The target is a putative pterin-4-alpha-carbinolamine dehydratase: MSGILAPEELTEALKRLPGWSGDGEGIERTAELPGFATAIAVVDRVAAIAEQLDHHPDIDIRWRTLTFRCSTHSAGGVTARDLDLAARIEEVLAGVS

The starting binder is a nanobody, numbered sequentially along its chain: QVQLQESGGGLVQAGGSLRLSCAASGNISGIIYMGWYRQAPGKEREFVAGIYSVIIVYADSVKGRFTISRDNAKNTVYLQMNSLKPEDTAVYYCAAQLRDADYNYWGQGTQVTVSS

Here is the predicted structure of the unmutated complex.
């Protein structure tokens, strides 16, 4: 059985991740940081986590605005791996705000 | 690789309570998700409650009545079911997902029957 979240499951999970939005194909988070150097430091911290988890987000860097997009491409949708990564990204963002 | 064993099901009158347990064994160090699903006869399996790392999620139909919790020392997840209704009657399944897998492991299920 695939680990793709059921639609109700994902809807309820996103309520527990304020700032994250999306659907069964992917979830995303956009954050504006105090400056470019801080944004790059966040990216570096997220990269280390992603390597540790062997699960990586798409990262869009526009000056000091970051967008993280998470999906499990091998499953064809959002799984618990994406929620775990999203929660870890939130911890990093909380540490710099 | 991971084995899940549910227990605690049974027959209970409407308004009553039950506590389900799901013990995980085997290669459990990589578990990032544990949750409960249920399936009534002739219906699709549906989500009930889950624990994802630091967040807990409930289906709308059970909010306020069911509570999921985890005992990491025992590698066990629990579902406390209060104010049970006949529509909660189903086989309840425990599921787990490992960090490096994109599929769920499933228990064999435990029957919960709520009589009116």
């Amino acid at each position: 059985m695939s680990g793709i979240l059921a639609p109700e499951e994902l809807t309820e999970a996103l309520k527990r991740l304020p700032g994250w939005s999306g659907d069964g194909e992917g979830i995303e988070r956009t954050a504006e940081l105090p400056g470019f150097a801080t944004a790059i430091a966040v990216v570096d911290r997220v990269a280390a986590i992603a390597e540790q988890l062997d699960h990586h987000p798409d990262i869009d860097i526009r000056w000091r605005t970051l967008t993280f997009r998470c999906s499990t491409h091998s499953a064809g949708g959002v799984t618990a791996r994406d929620l775990d990564l999203a929660a870890r990204i939130e911890e990093v963002l909380a540490g710099v705000s | 690789q991971v084995q899940l064993q549910e227990s605690g099901g049974g027959l209970v009158q409407a308004g009553g309570s039950l506590r389900l347990s799901c013990a995980a064994s085997g290669n459990i160090s990589g578990i990032i998700y544990m949750g409960w699903y249920r399936q009534a006869p002739g219906k699709e399996r549906e989500f009930v409650a889950g624990i994802y790392s630091v967040i807990i999620v409930y289906a709308d139909s059970v909010k306020g009545r069911f509570t999921i919790s985890r005992d990491n020392a025992k590698n066990t997840v629990y579902l406390q079911m209060n104010s049970l209704k006949p529509e909660d009657t189903a086989v309840y399944y425990c599921a787990a997902q490992l960090r490096d897998a994109d599929y769920n492991y499933w228990g064999q299920g435990t029957q919960v029957t709520v009589s009116s």

All structures and binding effects described here are computed predictions, with no laboratory measurements behind them.

The first variant makes two substitutions in the binder's CDR2 loop, Y52L and I55P. Y52 hydrogen-bonds to the target's E9 and rests against L5, E9, A80 and L83, while I55 lies against target R16 and L17. In the prediction, the pair seems to hurt binding, so the starting design remains the running best. No reliable bound structure emerges. Leucine cannot make tyrosine's hydrogen bond and proline restricts the backbone, but either substitution could be responsible.

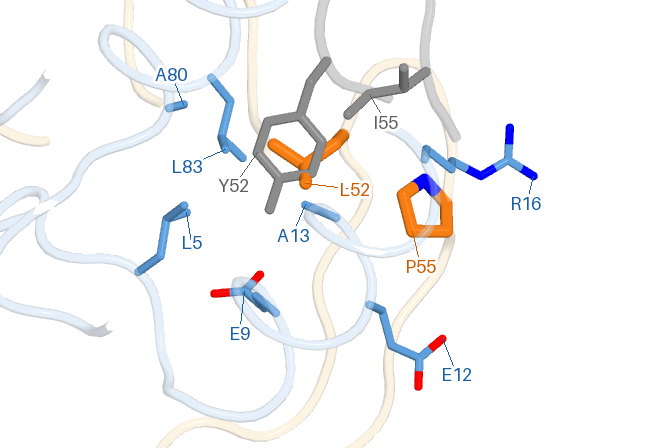
Y52L and I55P near target E9, R16 and L83, with old side chains in gray, new ones in orange and target residues in blue. These views use one predicted model apiece and draw its polar contacts as dashes; only those that persist from model to model count as bonds in the text.

Next come L98W and D102W, both in CDR3. L98 only grazes target R81. D102 is much busier: it touches target T72 and A75, hydrogen-bonds to S74 and the backbone of A75, and pairs backbone to backbone with G3. This mutant is expected to bind less avidly than the running best. Its placement is uncertain, but a bulky tryptophan may fit poorly where a small aspartate makes close polar contacts.

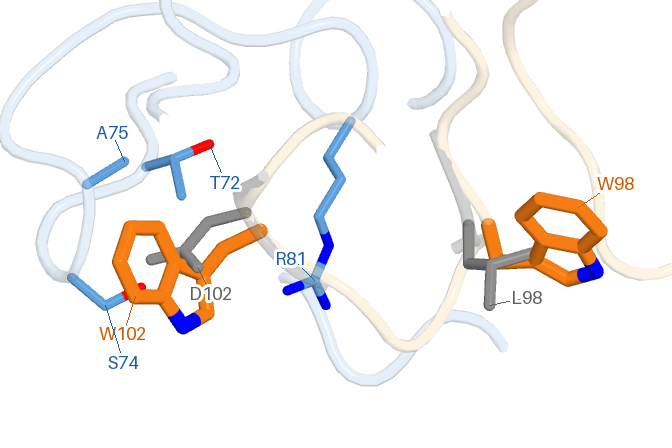
D102W and L98W beside target T72, S74, A75 and R81.

Y33N and R99L change CDR1 and CDR3 together. Y33 hydrogen-bonds to target E9 and leans on A80, while R99 touches target L53 and makes a backbone hydrogen bond with R81. The prediction: a much worse binder, with no dependable contacts to inspect. Asparagine may be too short to reach E9, though the loss of the arginine could also matter.

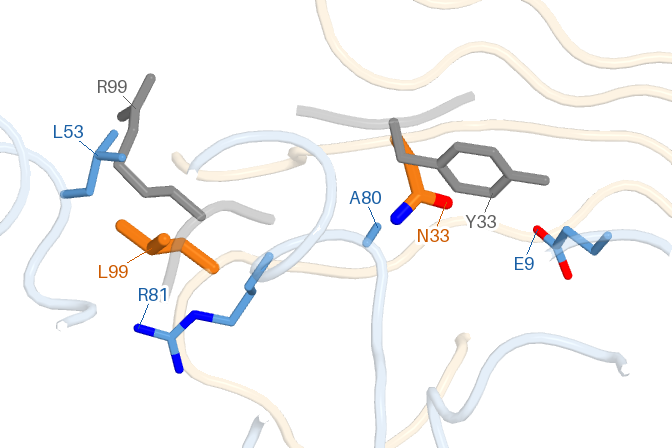
R99L and Y33N with target E9, L53, A80 and R81.

S53K alters a CDR2 serine that brushes target D84, and D102I replaces the aspartate bonded to target S74 and A75. As modelled, the combination seems to hurt binding badly. The complex is too uncertain to read, but isoleucine's side chain cannot form hydrogen bonds, a plausible handicap at this polar spot.

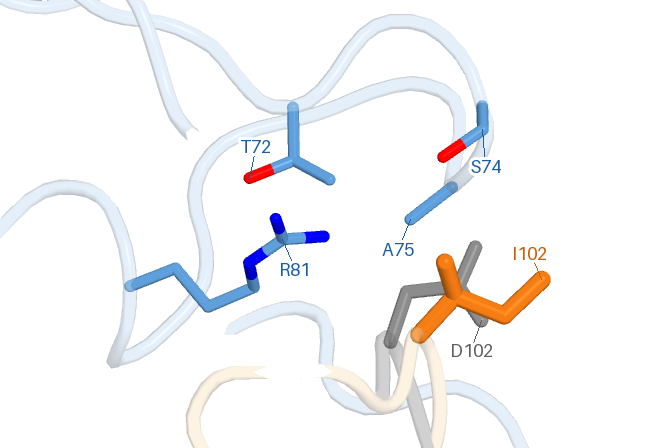
D102I among target T72, S74, A75 and R81.

V57L enlarges a CDR2 valine that sits against E12 and A13 on a target helix. It comes with D100T, at a CDR3 position just within reach of target R81. By computation, this mutant should bind far less avidly than the running best. Without a trustworthy structure, the loss cannot be assigned to either substitution.

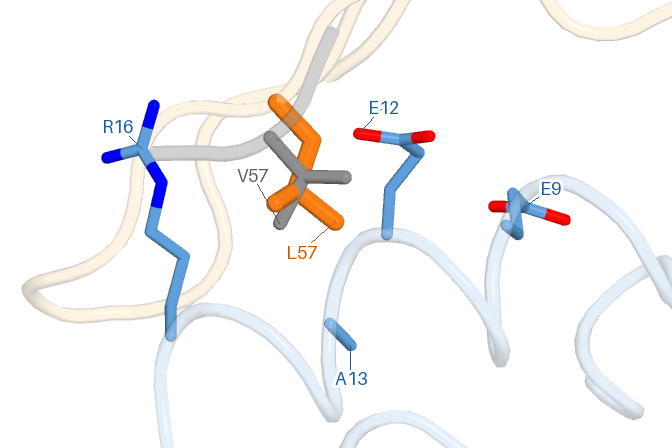
V57L beside target E9, E12, A13 and R16.

Y33W and V57K both face that helix, where Y33 bonds to target E9 and V57 covers target E12 and A13. The computed result: a much worse binder that cannot be placed with confidence. Tryptophan may lack the geometry to engage E9, and a charged lysine may be a poor cover for the nonpolar A13, even with a glutamate next door.

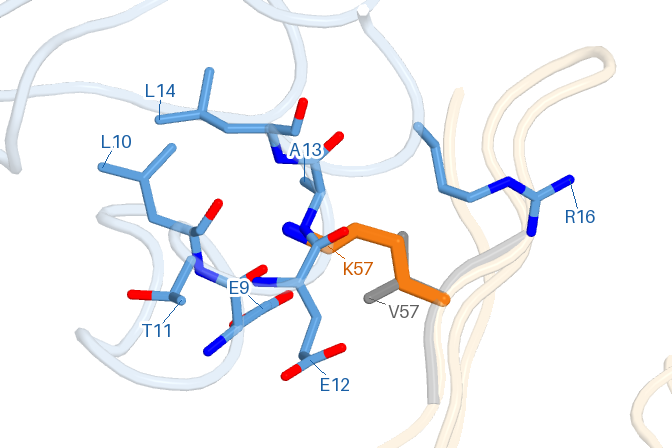
V57K, laid onto the earlier design's pose, near target E12, A13 and R16.

I55T changes the isoleucine lying on target R16 and L17, and A101N changes a CDR3 alanine that hardly meets target R81. In the model, these seem to hurt binding severely. No clear binding mode appears. One possibility is that threonine, smaller and more polar, covers L17 and the hydrocarbon stem of R16 less well.

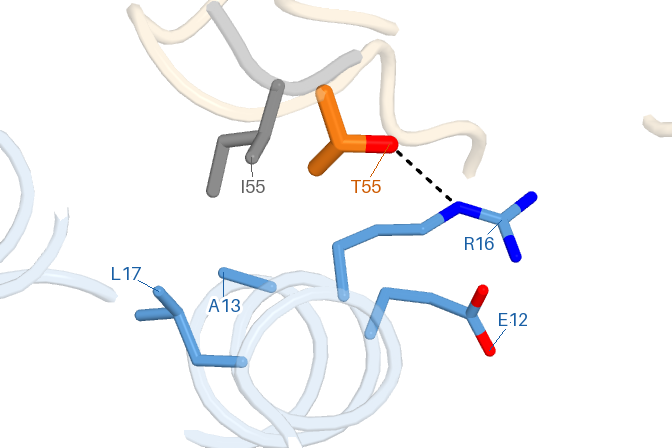
I55T with target E12, A13, R16 and L17.

V57L returns, this time with D100N, again replacing the valine on target E12 and A13 and the aspartate near target R81. The mutant is predicted to bind less avidly than the running best, and its contacts are unresolved. Both V57L variants so far also remove a negative charge near R81, so lost electrostatic attraction is a candidate explanation.

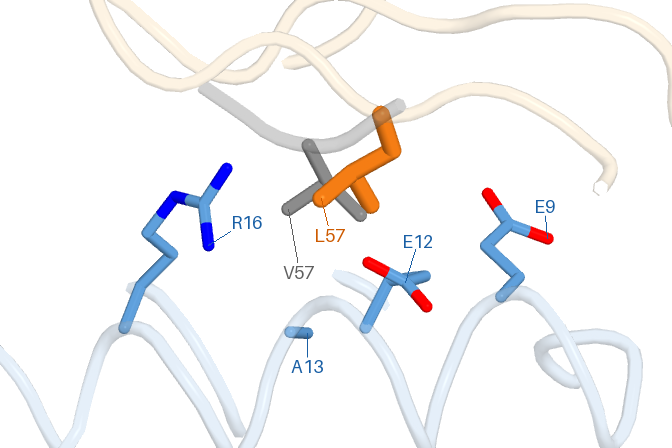
V57L facing target E9, E12, A13 and R16.

Y33V and Y52T replace two tyrosines that each hydrogen-bond to target E9 and touch A80. The forecast: a much worse binder. The new interface is not well defined, but these short side chains probably leave E9 short of partners and open a gap where the rings sat.

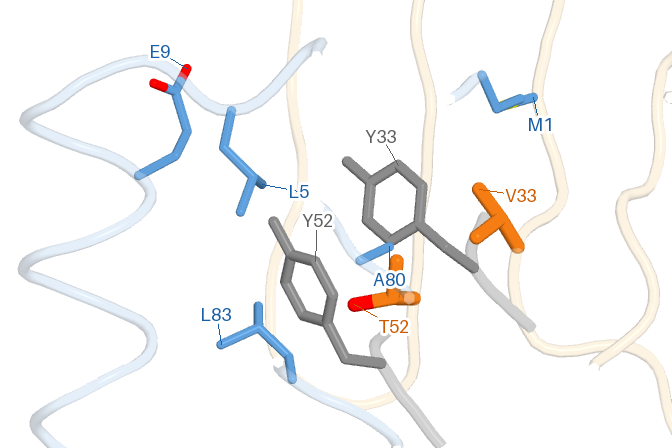
Y52T and Y33V around target L5, E9, A80 and L83.

Y52M is paired with N104Y. Y52 spans target L5, E9, A80 and L83, and N104, in CDR3, shares a backbone hydrogen bond with target M1. The pair seems not to matter for predicted binding and is not kept. M52 retains only the contact with L83. Y104 preserves the backbone bond and adds packing against target G3, while binder I55 gains target A13. Gains may offset losses here, and the bond from Y52 to E9 looks dispensable in this setting.

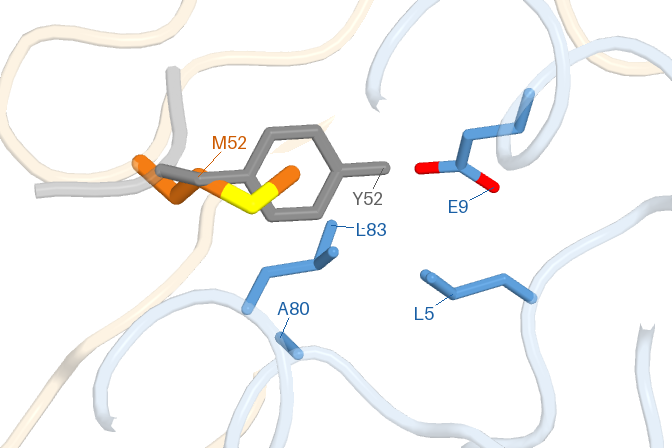
Y52M with target L5, E9, A80 and L83.

Y52R puts a charge in place of the tyrosine between target E9 and L83, while L98I reshapes a leucine at the fringe of target R81. This mutant is expected to bind far less avidly than the running best. No convincing complex results. Arginine could in principle pair with E9, but the surrounding L5, A80 and L83 probably favor a less polar occupant.

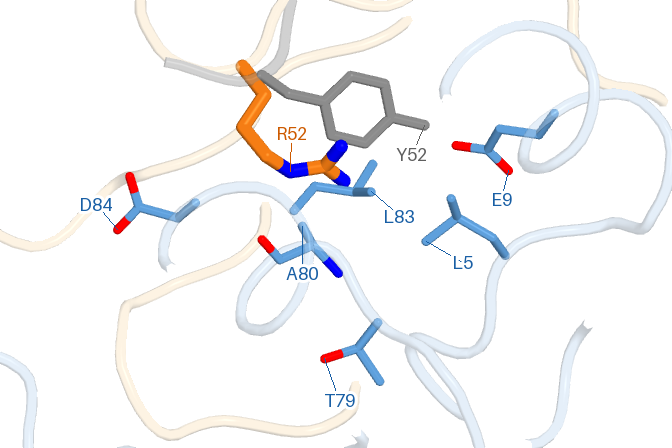
Y52R, laid onto the earlier design's pose, near target L5, E9, A80 and L83.

D102L and Y103R are neighbors in CDR3. D102 bonds to target G3, S74 and A75, whereas Y103 only skims target M1, S2 and G3. The prediction: a much worse binder, of uncertain orientation. Leucine is close to aspartate in shape, which hints that polarity matters at 102, although the new arginine may share the blame.

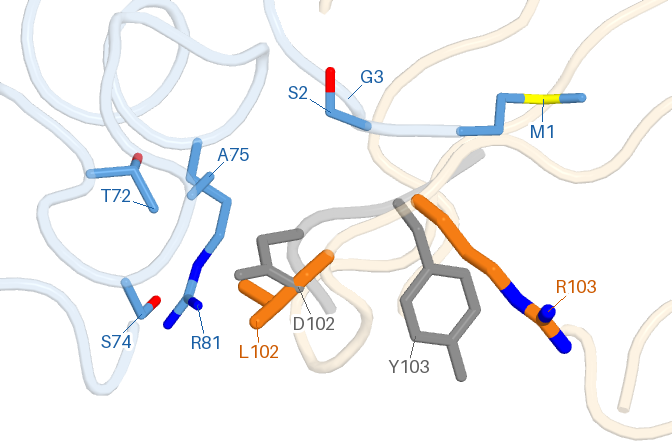
D102L and Y103R beside target M1, S2, G3, S74 and A75.

D100I and D102K replace both CDR3 aspartates, one loosely adjoining target R81 and the other bonded to target S74. Computationally, they seem to hurt binding a great deal. There is no reliable structure, but making this loop more positive could well set up repulsion with R81.

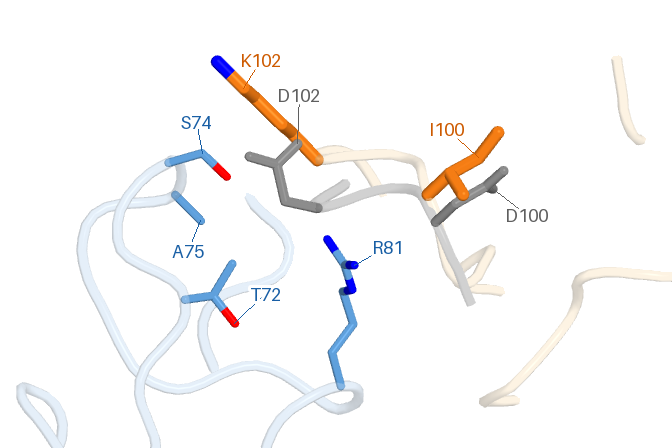
D102K and D100I near target T72, S74, A75 and R81.

I55M and V57L keep both CDR2 positions hydrophobic, replacing the contacts on target R16 and L17 and on E12 and A13, respectively. The mutant is predicted to bind more avidly than the running best and takes its place. M55 holds R16 and L17 and also reaches A13, while L57 keeps the valine's partners. Binder V54 gains target A87, and Y52 loses target L5. Flexible methionine may follow the helix surface more closely. Leucine is evidently acceptable at 57 here, suggesting that its earlier results owe something to the accompanying D100 substitutions.

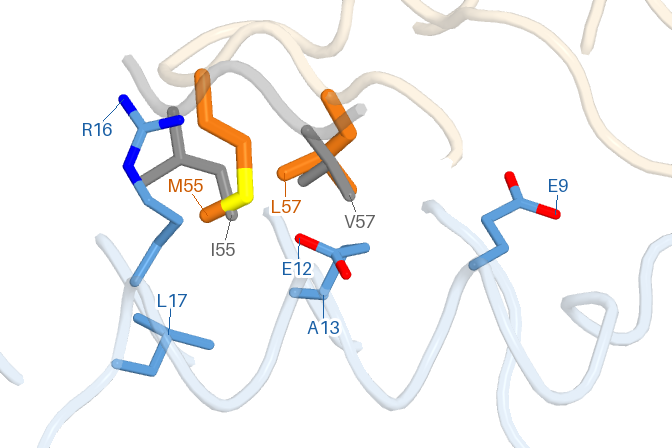
V57L and I55M along target E12, A13, R16 and L17.

On this new background come I32Y and L57R. I32, in CDR1, nestles against target A80 and R81, and L57 against target E12 and A13. The modelled outcome: a much worse binder, with no settled position on the target. Tyrosine may crowd position 32, and arginine at 57, like lysine before it, may spoil a hydrophobic contact.

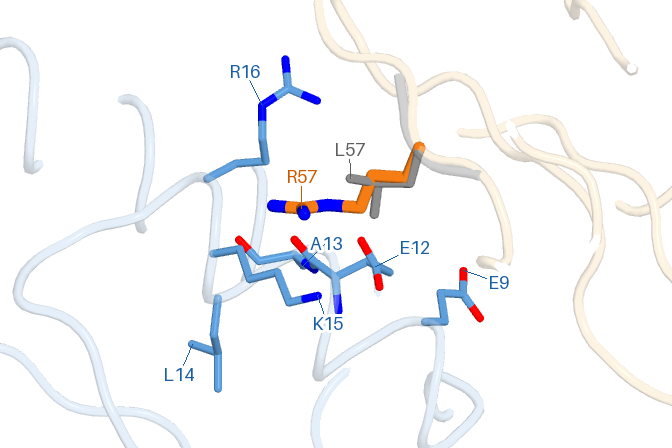
L57R, laid onto the earlier design's pose, near target E12, A13 and R16.

G30S and Y33K both fall in CDR1. G30 has no lasting contact with the target, while Y33 bonds to target E9 and touches A80. In the prediction, the pair seems to help binding greatly, and both substitutions join the running best. K33 forms a salt bridge with E9 and still meets A80. Binder Y37 now presses against E9, Q97 gains a hydrogen bond to target T79, and Y52 lets go of A80.

Lysine offers a long reach and a positive charge, a combination that asparagine, valine and tryptophan lack. That makes it the likelier source of the gain, but S30, though still without a steady contact, could influence the loop's shape.

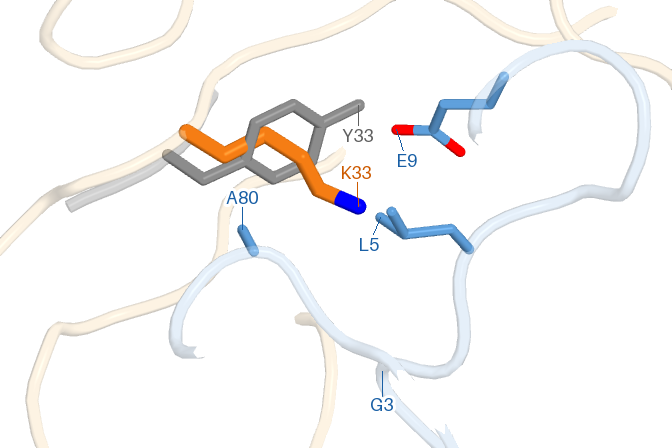
Y33K with target G3, L5, E9 and A80.

Y58F and A101H change residues that only brush the target, Y58 in CDR2 at E12 and A101 at R81. This mutant is expected to bind about as well as the running best and is not carried forward. Both new side chains stay just as peripheral, which may explain the result, although binder L57 loses a contact with target R16.

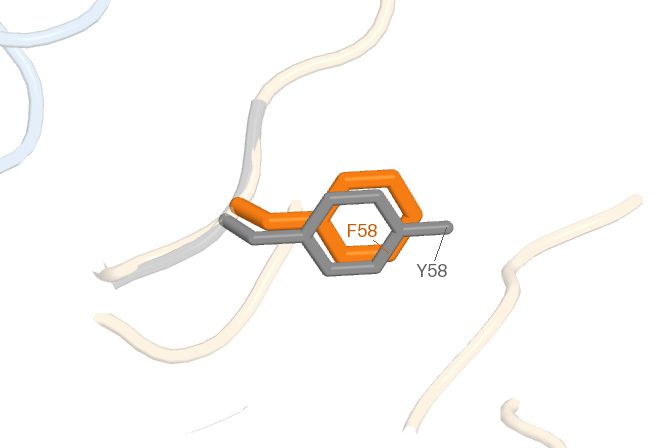
Y58F, with no target residue close enough to be drawn.

Y58F is also tried with I56V, its CDR2 neighbor. In the running best, Y58 grazes target E12 and I56 grazes target R16. The prediction: essentially no change in binding, so neither is kept. V56 makes a backbone hydrogen bond with R16, and F58 stays on the margin. The trimmed methyl and hydroxyl groups probably contribute little to the interface.

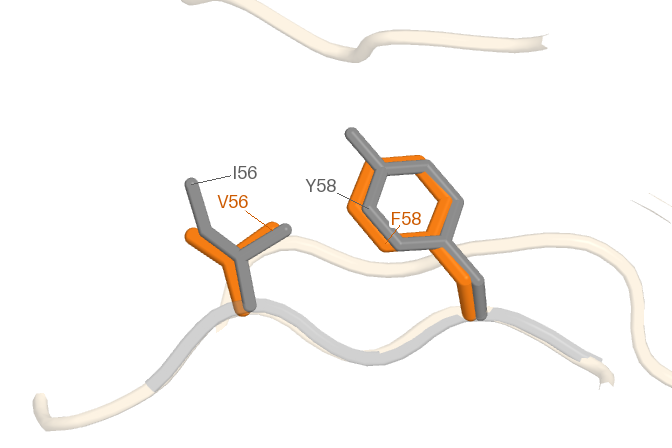
I56V and Y58F, with no target residue close enough to be drawn.

The best design overall carries G30S, Y33K, I55M and V57L, and is predicted to bind far better than the start: QVQLQESGGGLVQAGGSLRLSCAASGNISSIIKMGWYRQAPGKEREFVAGIYSVMILYADSVKGRFTISRDNAKNTVYLQMNSLKPEDTAVYYCAAQLRDADYNYWGQGTQVTVSS

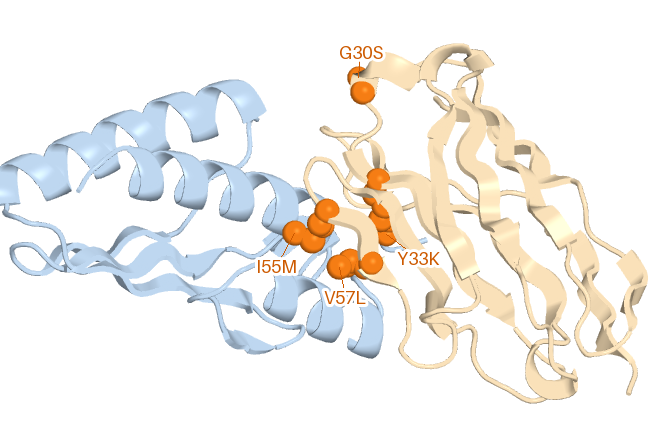
The final complex, with the target in pale blue, the binder in pale orange and the side chains that differ from the start as orange spheres.

The predictions favor a binder that surrounds target E9, with lysine at 33 supplying a salt bridge, Y37 and Y52 offering hydrogen bonds, and F47 packing alongside. Further along, the target's A13, R16 and L17 suit hydrophobic side chains, with methionine at 55 and leucine at 57 the best pairing tried. In CDR3, the predictions favor keeping D102, which in the final model bonds to target G3 and S74 and forms a salt bridge with R81, and probably D100 as well. Binder positions 56, 58 and 104 appear more forgiving.

Because every substitution comes with a partner, the warnings are inferences too. The predictions disfavor positive charge at binder positions 52 and 57, proline or threonine at 55, short side chains or tryptophan at 33, and hydrophobic or positive replacements for D102.